# Reshaping a nanobody against a Myxococcia protein

The surface this nanobody covers, on a cytoplasmic protein from Myxococcia, is a patchwork of helices, strands and loops. Charged side chains lie beside hydrophobic ones and stretches of exposed backbone.

Target sequence: MTRKMLFLVFTDEACRQNHALLYATDLRSKGHDVKVILEGAATGSFRLLDDKESMFSRLFARAKDMGIIAGACKRASGGCATGREDRNVADIVEREGVQMLSDLEGHAGIEAFVRDGYEVVVF

Starting nanobody: QVQLQESGGGLVQAGGSLRLSCAASGSISRFQRVGWYRQAPGKEREFVAGIFSSGITSYADSVKGRFTISRDNDTVYLQMNSLKPEDTAVYYCAAEELSSNGGYPYTRYWGQGTQVTVSS

Every structure and outcome here is a computer prediction, with nothing measured. Each trial makes swaps in the parent, the best nanobody so far. CDR1, CDR2 and CDR3 are its binding loops.

## Trial 1: R33P/Y106F

R33 in CDR1 hydrogen-bonds to target S29's backbone, while Y106 in CDR3 lies against target R28 and the D33–K35 strand. Does R33P/Y106F improve binding, or is it a liability?

It's a severe predicted liability. No reliable pose emerges, so contacts cannot explain why.

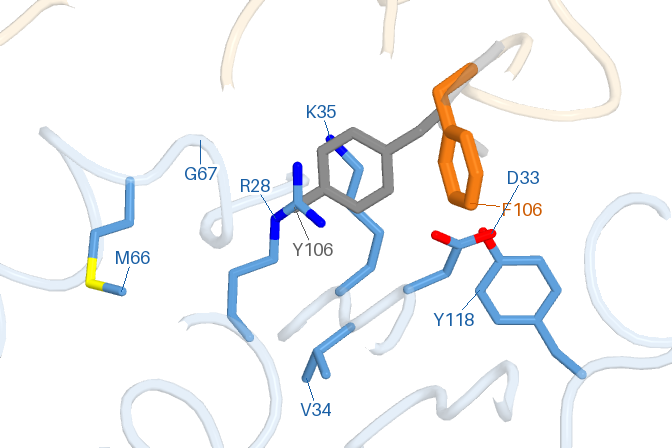
Y106F overlaid on the parent's pose near target R28, D33 and K35, with the old side chain gray, the new orange and the target blue. These views use one predicted model apiece and draw its polar contacts as dashes; the text goes by what most predictions agree on, which may be fewer bonds.

## Trial 2: Q32N/Y104A

Q32 in CDR1 hydrogen-bonds to target R28 and the D65/M66 backbone, and Y104 in CDR3 to target D116. Is the nanobody a worse binder after Q32N/Y104A?

No, it is predicted to bind far better and becomes the parent. Both new residues merely graze the target, but binder S54 and I56 gain contacts with target D65. Smaller side chains may let neighbouring loops settle.

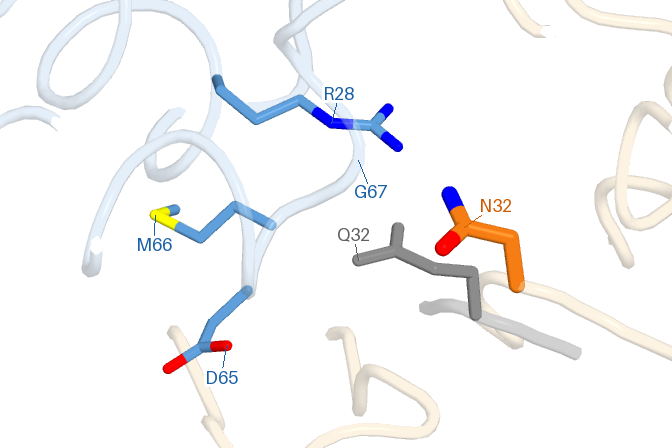
Q32N beside target R28, D65 and M66.

## Trial 3: G102P/R108K

In CDR3, G102's backbone hydrogen-bonds to target K35 and Q99, and R108 forms a salt bridge with target D33. Is G102P/R108K favourable or unfavourable?

Neither; it looks neutral in the prediction, and the parent stays. Proline keeps the K35 bond and lysine the salt bridge, which may explain the tie.

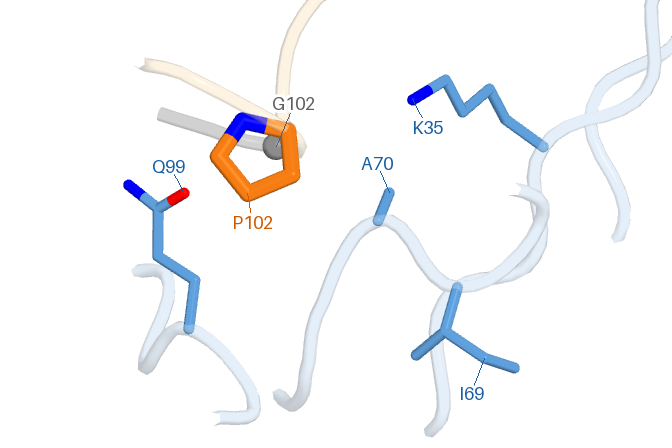
G102P beside target K35, A70 and Q99.

## Trial 4: S54R/G103A

S54 in CDR2 hydrogen-bonds to target D65's backbone, and G103's backbone to target A70 and Q99. Would S54R/G103A disrupt binding?

Yes, predicted binding weakens. Arginine gains a salt bridge with D65, but those hydrogen bonds disappear, and alanine seems to offer little packing in return.

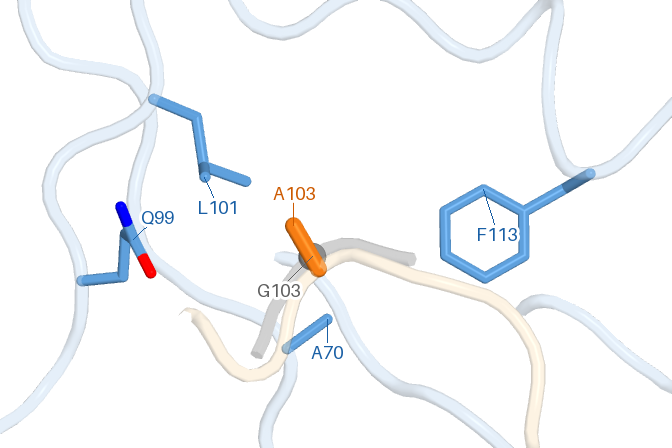
G103A near target A70, L101 and F113.

## Trial 5: L98A/G102P/G103Y

L98 in CDR3 has no lasting target contact, and the two glycines bind through their backbones. Does L98A/G102P/G103Y help binding or hurt it?

It improves predicted binding, giving a new parent. The pose shifts, and P102 rests on target A70, Q99 and L101. Y103 meets target L101, A112 and F113 and hydrogen-bonds to target D103. A ring with a polar tip plausibly suits this acid-edged hydrophobic patch, though no swap is tested alone.

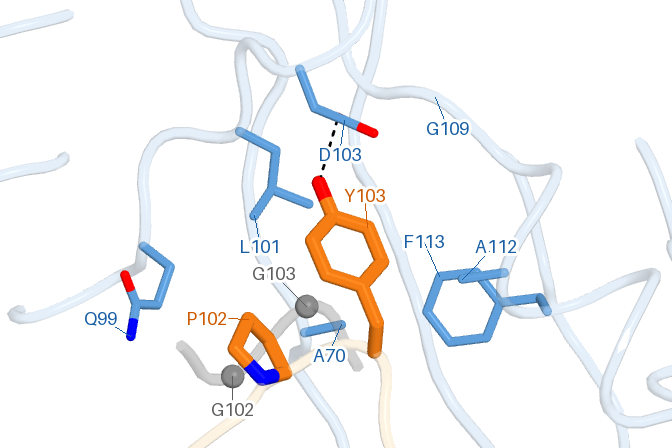
G103Y and G102P among target A70, L101, D103 and F113.

## Trial 6: R33S/S54I

R33 and S54 hydrogen-bond to the target backbone at S29 and D65, respectively. Does R33S/S54I bind worse than the parent?

Yes, far worse in the prediction. Losing those bonds could matter, but there is no dependable pose to check.

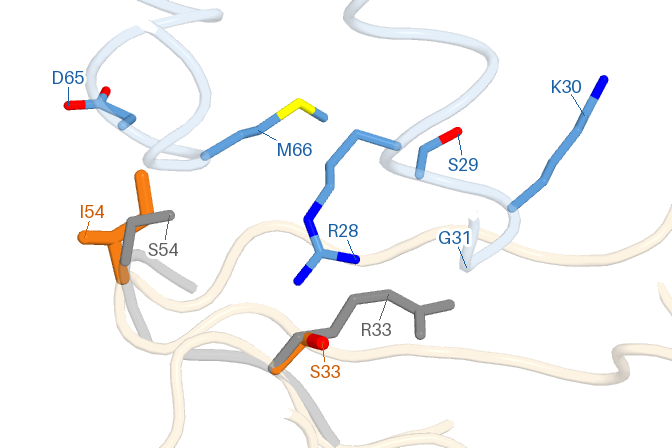
R33S and S54I overlaid on the parent's pose near target S29 and D65.

## Trial 7: P105I/Y106V

P105 in CDR3 sits against target D116 and Y118, and Y106 against target R28, D33 and K35. Is P105I/Y106V favourable or unfavourable?

Strongly unfavourable, as modelled. Isoleucine retains only D116 and valine only D33. Valine is probably too short to span the surface a ring covers.

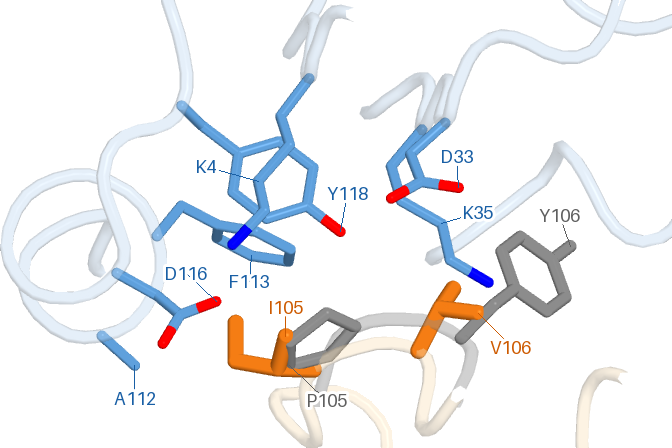
Y106V and P105I near target D33, K35, D116 and Y118.

## Trial 8: R33I/P102Q

R33 bonds to target S29 despite lying near the similarly positive target R28. P102 rests on target A70, Q99 and L101. Would R33I/P102Q disrupt binding?

Yes, computed binding drops sharply. Isoleucine removes the like-charge pairing but loses the S29 bond. Glutamine adds hydrogen bonds, which may be a poor substitute for proline's packing.

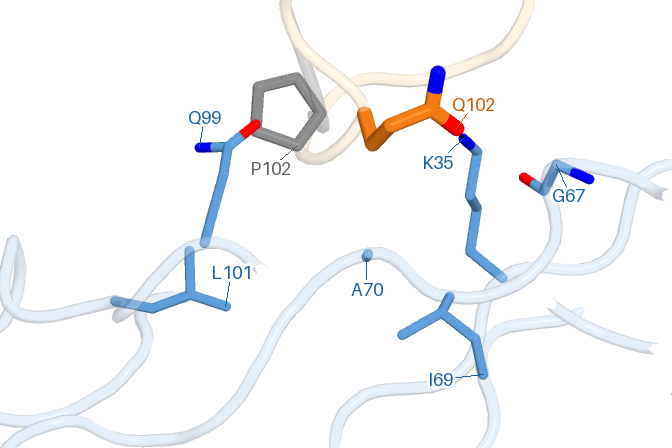
P102Q near target K35, A70 and Q99.

## Trial 9: Y103P/R108Y

Y103 covers the hydrophobic patch, and R108 now hydrogen-bonds to target T2 and G31. Is Y103P/R108Y an improvement or a liability?

It's a major predicted liability. Y108 bonds to target D33, but P103 loses target L101, A112 and the hydrogen bond to D103. Proline likely lacks the reach.

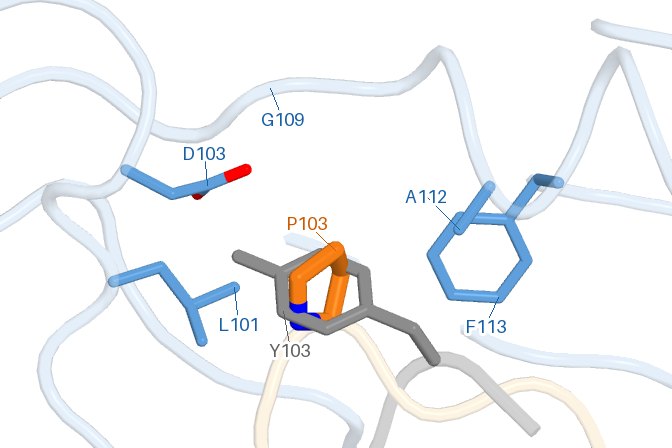
Y103P near target L101, D103 and F113.

## Trial 10: F52V/P105N

F52 in CDR2 leans on target R28, S29 and M66, and P105 on target D116 and Y118. Is the nanobody worse after F52V/P105N?

Yes, it is expected to bind much worse. Valine loses R28, while asparagine hydrogen-bonds to Y118 but leaves D116. Reduced packing at either site could be responsible.

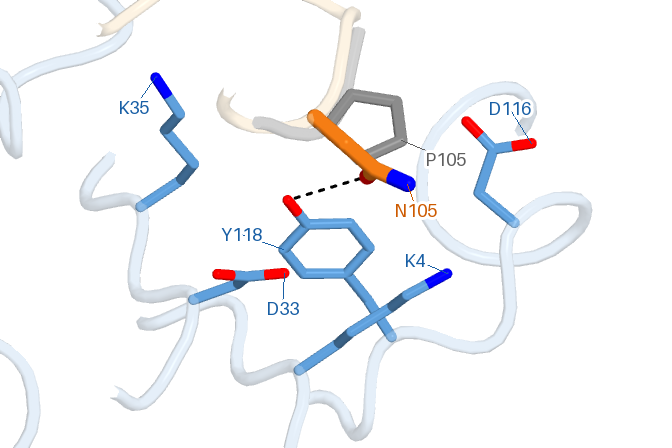
P105N near target D116 and Y118.

## Trial 11: E96W/Y106L

E96 in CDR3 forms a salt bridge with target R28, which Y106 also touches. Is E96W/Y106L favourable or unfavourable?

Very unfavourable in the prediction, with no trustworthy pose. Tryptophan cannot replace the negative charge, a plausible cost that is inseparable here from losing the ring at 106.

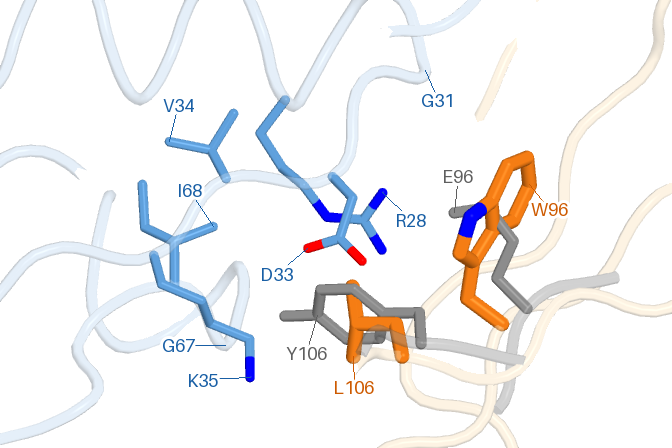
Y106L and E96W overlaid on the parent's pose near target R28 and D33.

## Trial 12: F52Y/Y106F

Both parent rings touch target R28, and Y106 hydrogen-bonds to target G67's backbone. Would F52Y/Y106F, adding one hydroxyl and removing another, disrupt binding?

Yes, modelled binding suffers badly. F106 stays well packed, and Y52 bonds to R28's backbone, but binder N32 loses its R28 bond. The added hydroxyl may unsettle its neighbours.

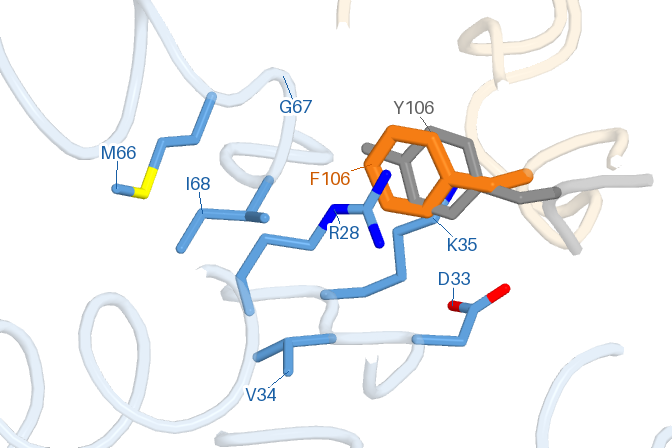
Y106F beside target R28, D33, K35 and G67.

## Trial 13: R33T/Y103G/A104S

R33 bonds to target S29, Y103 covers the hydrophobic patch, and A104's backbone bonds to target K35. Does R33T/Y103G/A104S improve binding, or is it a liability?

It's a predicted liability. Threonine bonds to target R28 and glycine's backbone to target Q99, while serine only brushes the surface. These contacts apparently cannot replace those lost.

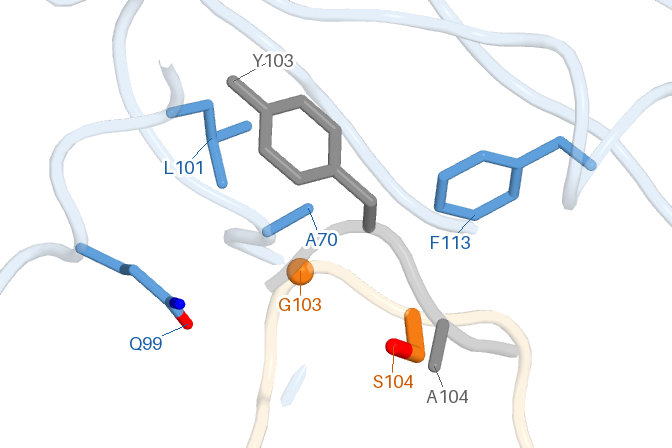
Y103G and A104S near target Q99, L101 and F113, with the parent overlaid on the new pose.

## Trial 14: R33K/Y103V

R33 reaches target S29, and Y103 spans target L101, D103, A112 and F113. Does R33K/Y103V bind worse than the parent?

Yes, predicted binding is far weaker. Lysine keeps the positive charge without the S29 bond, and valine holds only F113. Matching charge or hydrophobicity seems insufficient without matching shape.

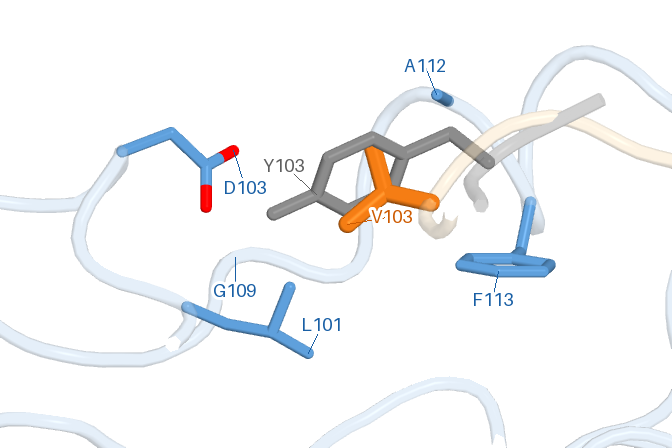
Y103V near target L101, D103 and F113.

## Trial 15: Y106F/R108K

Y106 hydrogen-bonds to target G67, and R108 to target T2 and G31. Is Y106F/R108K favourable or unfavourable?

Favourable, as computed, and both swaps are kept. F106 still lies against target R28, D33 and K35, while K108 hardly reaches the target. The contacts don't explain the gain. Still, it suggests that R33P and F52Y, rather than Y106F, drove the losses in trials 1 and 12.

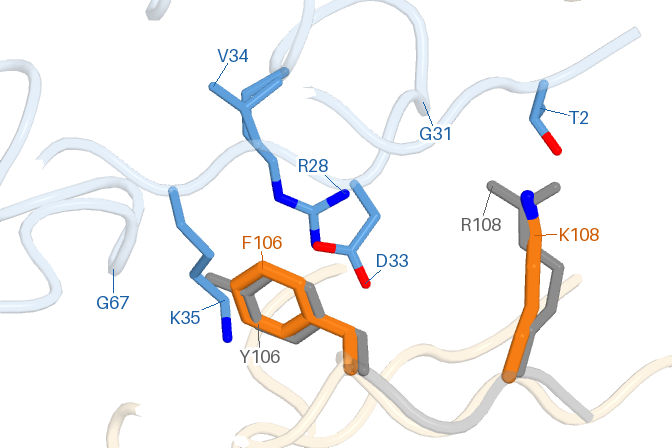
Y106F and R108K near target T2, R28, G31 and D33.

## Trial 16: F52T/P105E/F106L

F52 and F106 both touch target R28, and P105 meets target D116 and Y118. Would F52T/P105E/F106L disrupt binding?

Yes, severely in the prediction, and no credible pose remains. Losing two aromatic rings and placing an acid near D116 are possible causes.

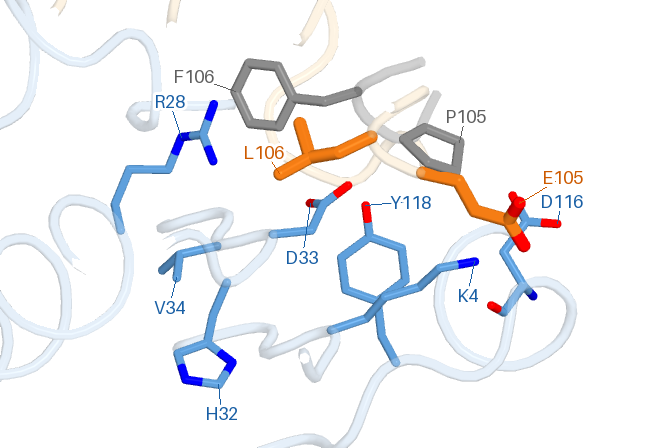
F106L and P105E overlaid on the parent's pose near target R28, D33 and D116.

## What the target wants

The best design comes from trial 15. It carries Q32N/L98A/G102P/G103Y/Y104A/Y106F/R108K and is predicted to bind far better than the start, with a confidently modelled interface.

Final nanobody: QVQLQESGGGLVQAGGSLRLSCAASGSISRFNRVGWYRQAPGKEREFVAGIFSSGITSYADSVKGRFTISRDNDTVYLQMNSLKPEDTAVYYCAAEEASSNPYAPFTKYWGQGTQVTVSS

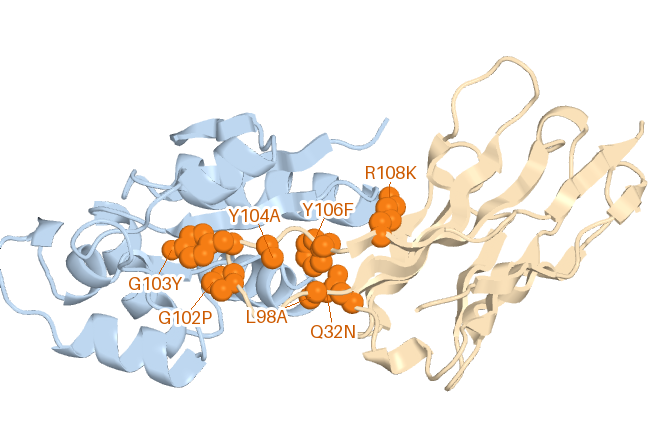
The final complex, with the target pale blue, the binder pale orange and changed side chains as orange spheres.

Because swaps always came in groups, preferences at single positions are inferences. Around target R28, S29 and M66, the predictions favor phenylalanine at binder position 52, an acid at 96, asparagine at 32 and arginine at 33. Serines at 54 and 58 supply hydrogen bonds to the target's backbone.

Along CDR3, they favor prolines at 102 and 105 for packing, tyrosine at 103 over the hydrophobic patch, and a small alanine at 104. Position 106 does best with an aromatic ring against the target's D33–K35 strand, and its hydroxyl appears dispensable.

The predictions argue against shrinking the rings at 52, 103 or 106, adding a hydroxyl at 52, or replacing binder R33, S54, E96 or P105. On this surface, they generally favor keeping broad packing over trading it for a new hydrogen bond.